Fitting a nanobody to a MoaD/ThiS family protein

A phenylalanine sits on a beta strand of our target, a MoaD/ThiS family protein from Fusobacterium. Its aromatic ring shares the surface with leucines, a methionine and an assortment of charged side chains. Here we follow a nanobody against this target as a script makes substitutions, each time on the best design so far. All the structures and binding effects described are computed rather than measured.

Target sequence: MKINVKYLTKVQKVLGKKKEEFEIEQETDIKSFIENYLLKKHRELKDVFFSNGSYNEEILIFLNDNQETIEGSAKLGEGDNLTFMVAISGG

Starting nanobody: EVQLVESGGGVVQPGGSLRLSCAASGFTSGYHSEYWYRQAAGIERELIASIDANGRIKYVDSVKGRFTISRDNSENTMYLQMNSLRAEDTGLYYCARFTFTGRLWDDDDDTIDNYWGQGTLVTVSS

Co-folded model of the target and the binder:
Amino acid sequence: MKINVKYLTKVQKVLGKKKEEFEIEQETDIKSFIENYLLKKHRELKDVFFSNGSYNEEILIFLNDNQETIEGSAKLGEGDNLTFMVAISGG
Amino acid sequence: EVQLVESGGGVVQPGGSLRLSCAASGFTSGYHSEYWYRQAAGIERELIASIDANGRIKYVDSVKGRFTISRDNSENTMYLQMNSLRAEDTGLYYCARFTFTGRLWDDDDDTIDNYWGQGTLVTVSS
């Protein structure tokens, strides 16, 4: 299954890219995707996504233009668009 | 013009309460998530509470059970009720709004905007 990923704000800045495709073996939830695909491929995002051993509350996640949470039950499937960003960049 | 204006800050004794307001004006339609941040002297600005467009609310652990975020869409105003205040809650409190208008994936010209208020000072003094 192909998952389309877009990175904005601080996530884009840290990675140096805006868009990426991931191949996943089966439907997965957002938390499992982050842990097993995203952070495995892009270890530099660990400090963006985690703060003090827990997920960073400033991360926004959108699945097909709907806001989701990391702990939510939303499943990723073929052709889904997943966007990660940090909502507020301090000046 | 787009504005966020905080109010309700002041001086209070430990254990006291304050209610902050964040009045928004000049915003058009679109997705909004809204945030309270605080900044103590010499420390980076810290997110403390948020409410998204779907009404999902989150707090950081240091304020859970003491602070309550709410929103009155008819007045375009967000609130922060702060109870059981402590000296460590002293700081400048900011509201912020993140906005985007749909079609996030289809448009490389991102319609994402961040807005900040100027802050309201909260002092908890024994």

Residues are numbered sequentially along each chain, without an antibody numbering scheme. The starting nanobody cannot be placed reliably on the target.

The first step is K58R, in CDR2, and predicted binding is essentially unchanged. The new arginine lies against target Glu57 and forms a salt bridge with Glu71. The charges match, but no clear advantage follows, so the starting sequence stays.

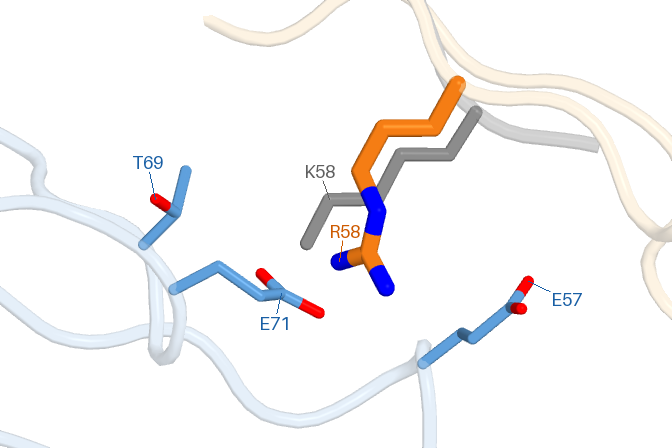
K58R near target Glu57, Thr69 and Glu71, with the old side chain in gray, the new one in orange and target residues in blue. Each close-up shows one of several predicted models, with close polar atoms joined by dashes; a bond that most other predictions lack is treated as absent in the text.

N114I, in CDR3, ranks worse. Neither the asparagine nor the isoleucine version settles into a dependable pose, so there are no contacts to explain the difference. Asn114 stays.

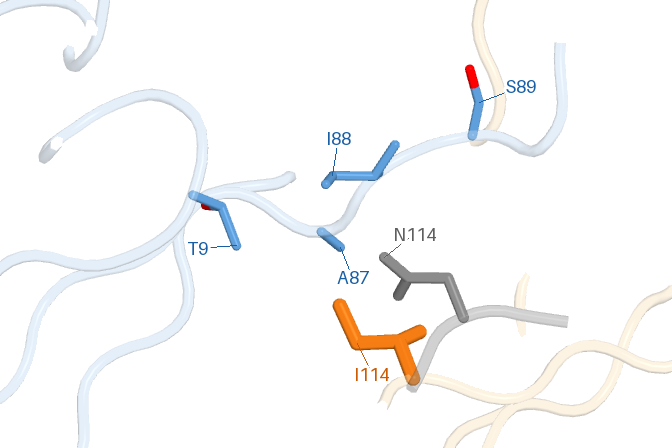
N114I with target Thr9, Ala87, Ile88 and Ser89.

L104I, also in CDR3, is predicted to improve binding and is kept. The nanobody now has a defined pose, in which Ile104 rests on the target's strand residues Leu8, Phe62, Thr83 and Met85 while its backbone hydrogen bonds to Lys6 and Asp65. Isoleucine branches closer to the backbone than leucine and favors an extended chain, which may suit this largely hydrophobic patch of sheet.

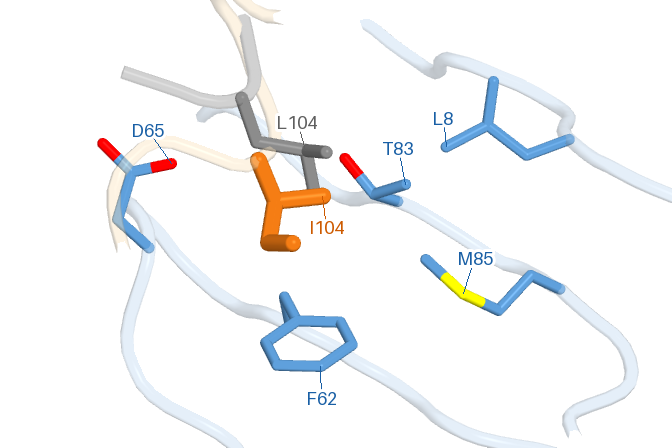
L104I among target Leu8, Phe62, Asp65, Thr83 and Met85.

With A96W, at the base of CDR3, the modelled interface deteriorates. The alanine only grazes target Ile88, and with tryptophan in its place the pose becomes uncertain again. There is probably too little room for the large ring, and Ala96 is retained.

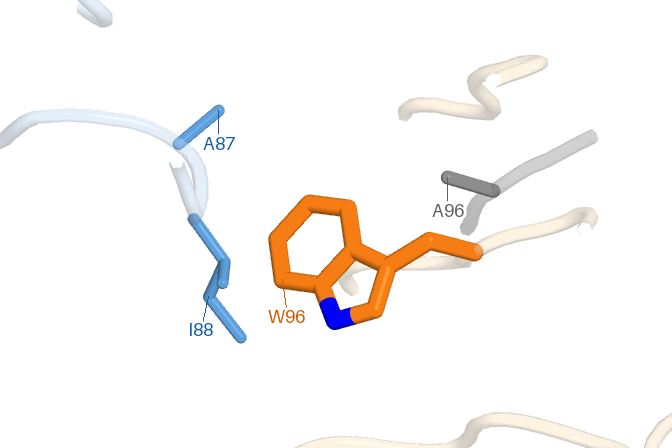
A96W beside target Ala87 and Ile88.

A53G, in CDR2, ranks far better and joins Ile104 in the best design so far. Alanine and glycine both make a backbone hydrogen bond to target Gln67, so the gains lie elsewhere. Binder Tyr31 now meets target Leu60, binder Asp52 hydrogen bonds to Gln67, and binder Arg103 pairs with target Asp65. Losing a methyl group and gaining backbone freedom may let the loops settle closer to the target.

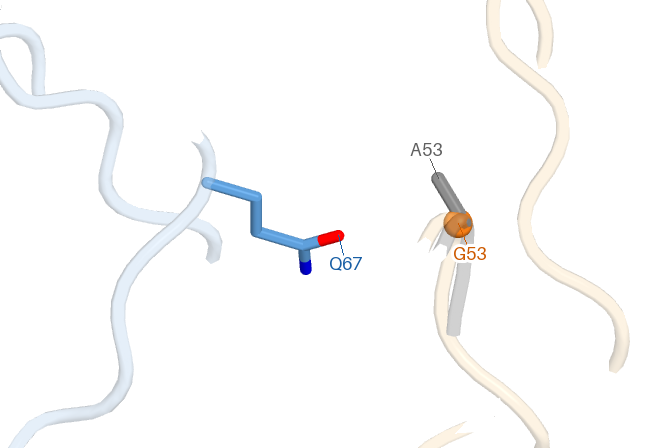
A53G next to target Gln67.

N54Y/F98I/I104D/D107Q greatly reduces predicted binding and is discarded. No reliable pose survives. Beforehand, binder Asn54 bonds to the backbone of target Gln67, binder Phe98 and Ile104 cover the hydrophobic surface around target Met85, and binder Asp107 pairs with target Lys6, Lys18 and Lys19. Putting a charged aspartate on the greasy patch is a likely problem, although the step cannot separate it from the other substitutions.

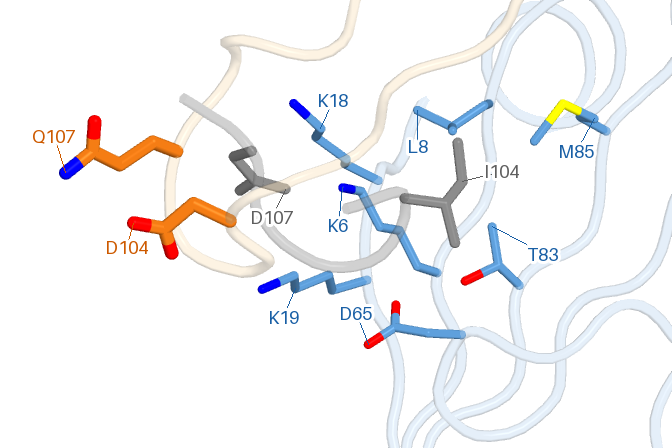
I104D and D107Q laid onto the earlier design's pose, with target Lys6, Leu8, Lys18, Lys19 and Met85.

R103T/I104L/N114T ranks far worse and is dropped. Binder Thr103 cannot make arginine's salt bridge to target Asp65, and Leu104 misses target Leu8. Binder Thr114 stays against target Ile88, but hydrogen bonds to the backbone of Ala87 where asparagine bonded to that of Ile88. Binder Asn54, Phe98 and Asp107 also lose contacts, which suggests a wider loosening.

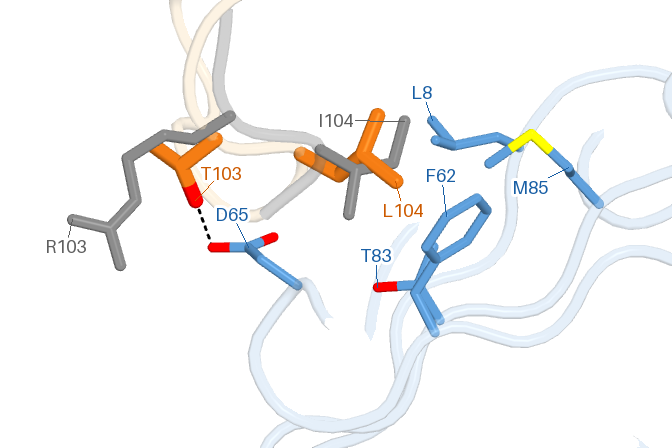
I104L and R103T with target Leu8, Phe62, Asp65 and Met85.

K58R, now on the design carrying Gly53 and Ile104, leaves predicted binding about the same. The lysine has no stable partner, and the arginine merely brushes target Glu57, Thr69 and Glu71, while binder Asp107 loses its salt bridge to target Lys6. The substitution is not adopted.

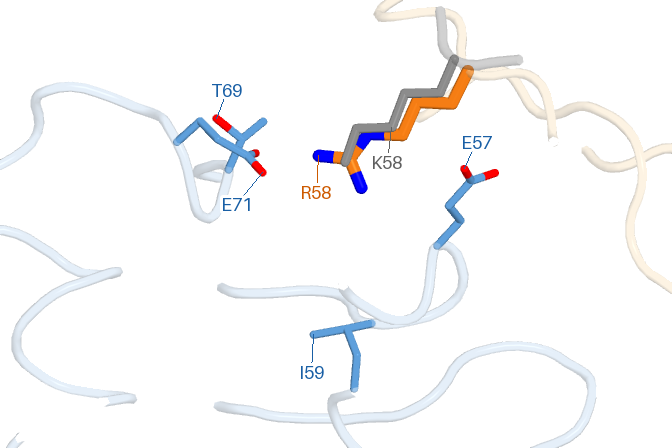
K58R with target Glu57, Ile59, Thr69 and Glu71.

G53S/R103N/I104L/D107L is predicted to impair binding and is set aside. Binder positions 53 and 54 both lose their hydrogen bonds to target Gln67, Asn103 lets go of target Asp65, and Leu104 reaches neither Leu8 nor Met85 on the target. Binder Leu107 trades aspartate's salt bridges for a backbone bond to target Lys6, and Asp109 gains a bond to the backbone of target Thr9. These additions apparently fall short of the losses.

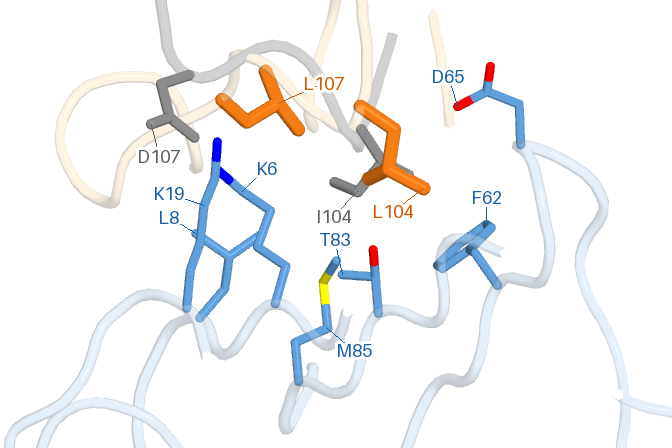
I104L and D107L with target Lys6, Leu8, Lys19, Phe62 and Met85.

I104L on its own ranks far worse, so isoleucine stays. Leucine still touches target Phe62 and Met85 but loses Leu8 and Thr83. Farther away, binder Tyr31 leaves target Leu60, Asn54 leaves target Gln67, and Phe98 leaves target Ile88. The two side chains are isomers, so the result points to shape: the branching at position 104 seems to influence how all three CDRs sit.

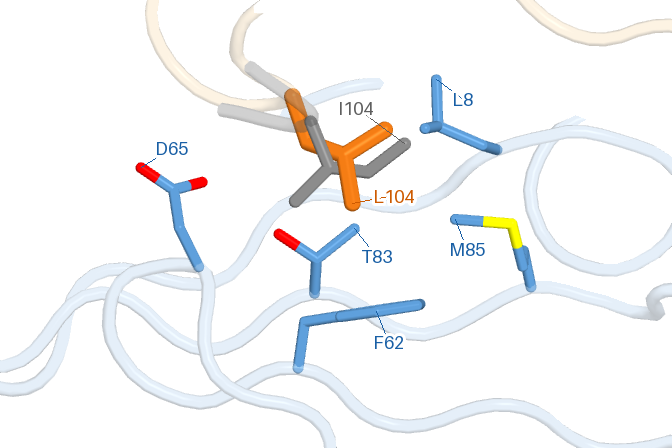
I104L among target Leu8, Phe62, Asp65, Thr83 and Met85.

With R103P/D107L/I112L/N114T, the modelled interface improves, and the whole set is carried forward. Binder Pro103 gives up the salt bridge to target Asp65. Leu107 gives up those to the target's lysines, instead lying against Leu8 and bonding through its backbone to Lys6, while binder Asp109 gains a bond to the backbone of target Thr9. Binder Leu112 keeps target Leu8 but loses Thr9, and Thr114 rests on target Ile88 without the former hydrogen bond.

Binder Ile104 even loses its contacts with target Lys6, Leu8 and Met85, so the contacts explain this gain poorly. Proline may stiffen the loop while Leu107 covers hydrophobic surface, but no single substitution can be credited.

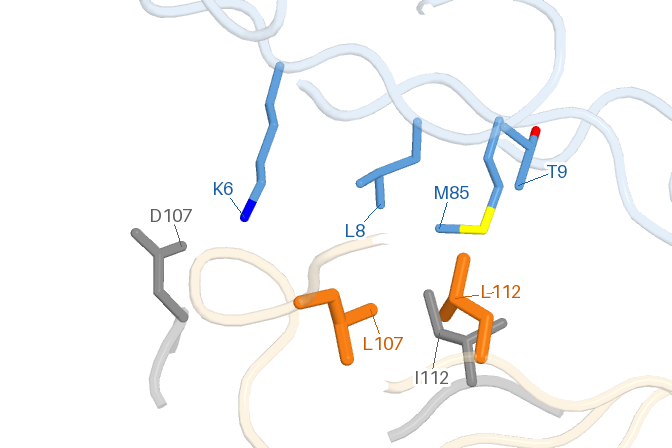
D107L and I112L, with the old binder laid onto the new pose, beside target Lys6, Leu8, Thr9 and Met85.

K58R/T111E/D113R improves predicted binding and becomes the best design so far. Binder Lys58, by now paired with target Glu57, gives way to an arginine paired with Glu71. Binder positions 111 and 113 make no lasting contact before or after. Ile104 recovers target Lys6, Leu8 and Met85, although binder Phe98 slips off target Ile88 and Leu107 off target Leu8. Since K58R alone was neutral in earlier designs, the gain may depend on its companions or on the altered CDR3.

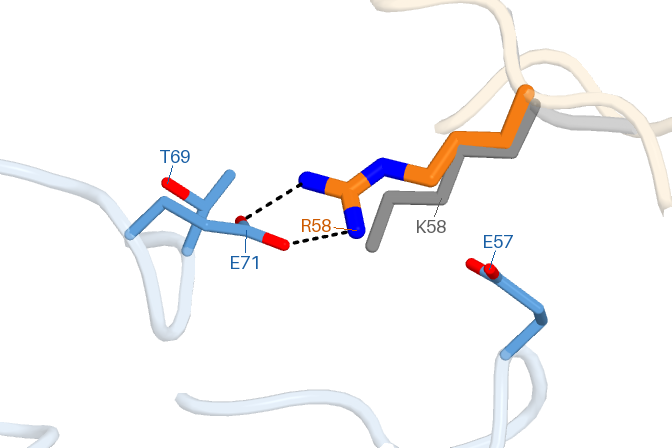
K58R beside target Glu57, Thr69 and Glu71.

After N54S/F100Y/D109G/T114A, the modelled interface deteriorates sharply, and the set is rejected. Binder Ser54 and Gly109 lose the hydrogen bonds to the target backbone at Gln67 and Thr9, and Tyr100 lacks phenylalanine's contact with target Phe62. The pose shifts, taking binder Tyr31 away from target Leu60, Phe62 and Gln67. New contacts, including a backbone bond between binder Ala114 and target Gly90, do not appear to compensate.

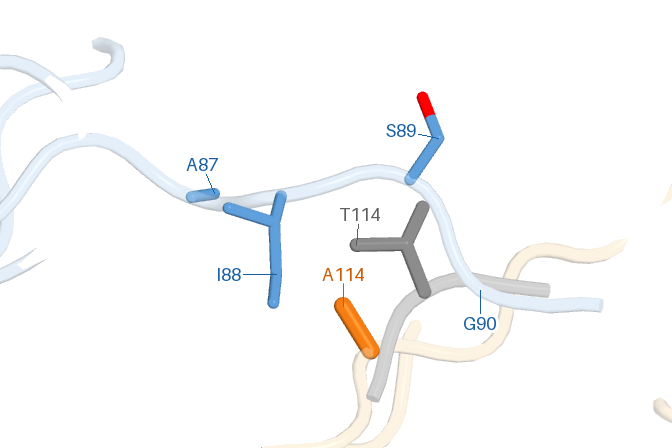
T114A with target Ala87, Ile88, Ser89 and Gly90.

R58Y/A96V/W105S ranks worse and is not kept. Binder Trp105 spreads across target Asn4, Val5, Lys6, Lys19 and Asn81, whereas serine retains only a backbone bond to Lys6. Its neighbor Ile104 also loses target Leu8 and Met85. Binder Tyr58 exchanges the salt bridge with target Glu71 for contact with Glu57, and Val96 sits more fully against target Ile88. Losing the broad indole ring is a plausible cause, though it is not tested alone.

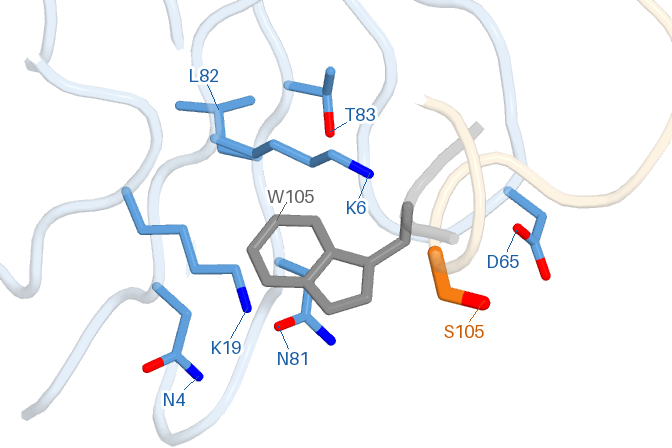
W105S with target Asn4, Lys6, Lys19, Asp65 and Asn81.

W105T/D109Y/L112V is predicted to impair binding severely and is discarded. Binder Thr105, like serine, keeps only the backbone bond to target Lys6, and both Val112 and Ile104 come away from target Leu8. Binder Tyr109 lies against target Thr9 and the helix residues Gln12 and Lys13, hydrogen bonding to Lys13. Reaching the helix seems a poor exchange for coverage of the strands.

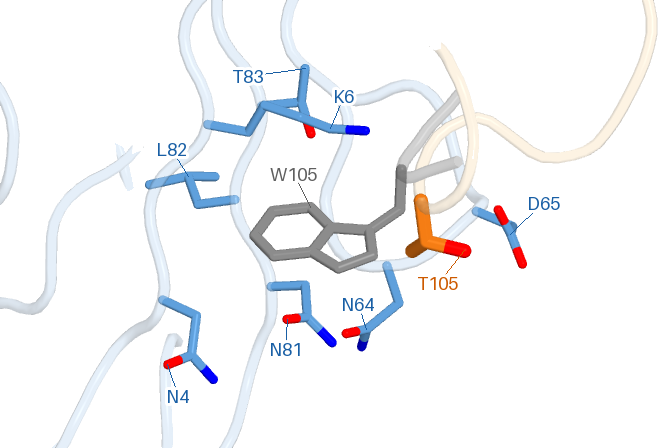
W105T with target Asn4, Lys6, Asp65, Asn81 and Thr83.

Y31R, in CDR1, ranks far worse, and tyrosine stays. Its ring lies against target Leu60, Phe62 and Gln67, and it also hydrogen bonds to Gln67. Arginine turns instead to target Asp65, making a salt bridge and a bond to its backbone, while binder Trp105 loses its own bond to that residue. The new charge pair probably cannot repay the loss of aromatic packing.

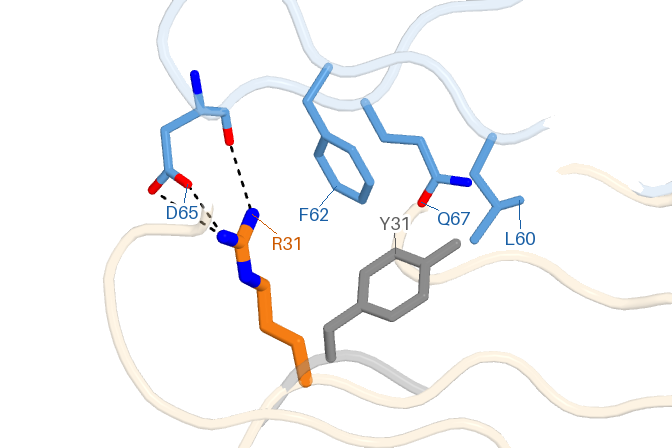
Y31R among target Leu60, Phe62, Asp65 and Gln67.

With H32E/T101S/I104L, predicted binding is reduced, and the set is dropped. Binder positions 32 and 101 have no persistent target contact in either form. Leu104 again misses target Leu8, while binder Tyr35 loses target Ala87 and Trp105 loses its backbone bond to target Asp65. This agrees with I104L alone, though the other substitutions may contribute.

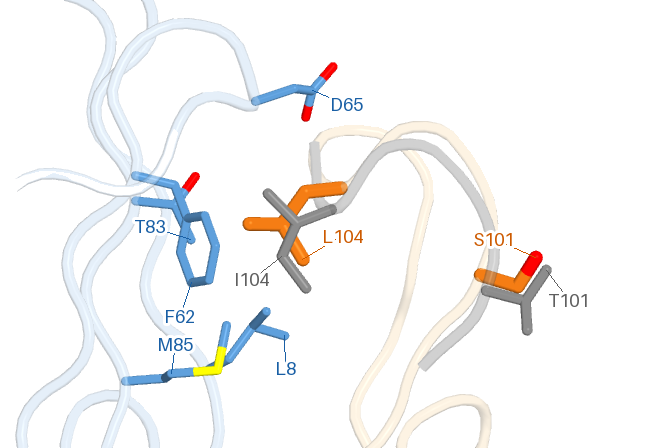
I104L and T101S with target Leu8, Phe62, Asp65, Thr83 and Met85.

The best design overall carries A53G/K58R/R103P/L104I/D107L/T111E/I112L/D113R/N114T. It ranks far better than the start, and its interface is predicted with confidence.

Final nanobody: EVQLVESGGGVVQPGGSLRLSCAASGFTSGYHSEYWYRQAAGIERELIASIDGNGRIRYVDSVKGRFTISRDNSENTMYLQMNSLRAEDTGLYYCARFTFTGPIWDLDDDELRTYWGQGTLVTVSS

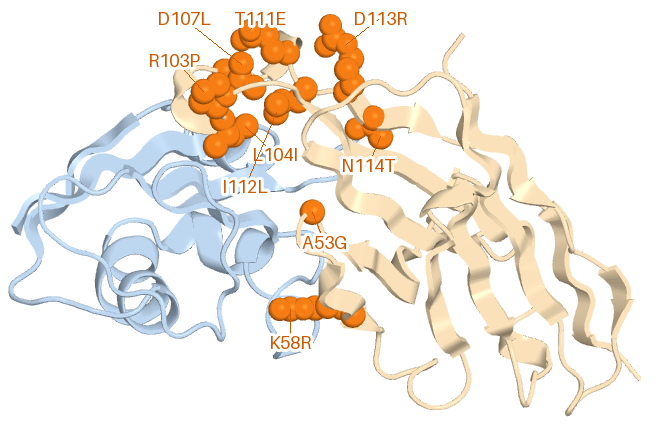
The final complex, with the target in pale blue, the binder in pale orange and side chains that differ from the start as orange spheres.

The predictions favor a binder that lays CDR3 along the target's strands, with backbone hydrogen bonds to Lys6 and Asp65. The clearest side chain preferences, each tested alone, are isoleucine at binder position 104 for the patch of target Leu8, Phe62 and Met85, tyrosine at 31 over target Leu60 and Phe62, and glycine at 53, where CDR2 grips target Gln67.

Evidence from grouped substitutions supports keeping the binder's broad Trp105, the aromatic Phe98 and Phe100, and the polar Asn54 and Asp109, which bond to the target backbone. In the final model, binder Tyr35, Tyr37, Thr114 and Trp116 also gather around target Ile88, and Arg58 pairs with target Glu71.

The predictions disfavor leucine at binder position 104, arginine at 31, bulk at 96 and, less certainly, small side chains at 105. Salt bridges are an unreliable guide here, since designs can gain one and rank worse, or shed several and rank better. Well-shaped hydrophobic and aromatic packing, edged with hydrogen bonds, is what the models most consistently favor.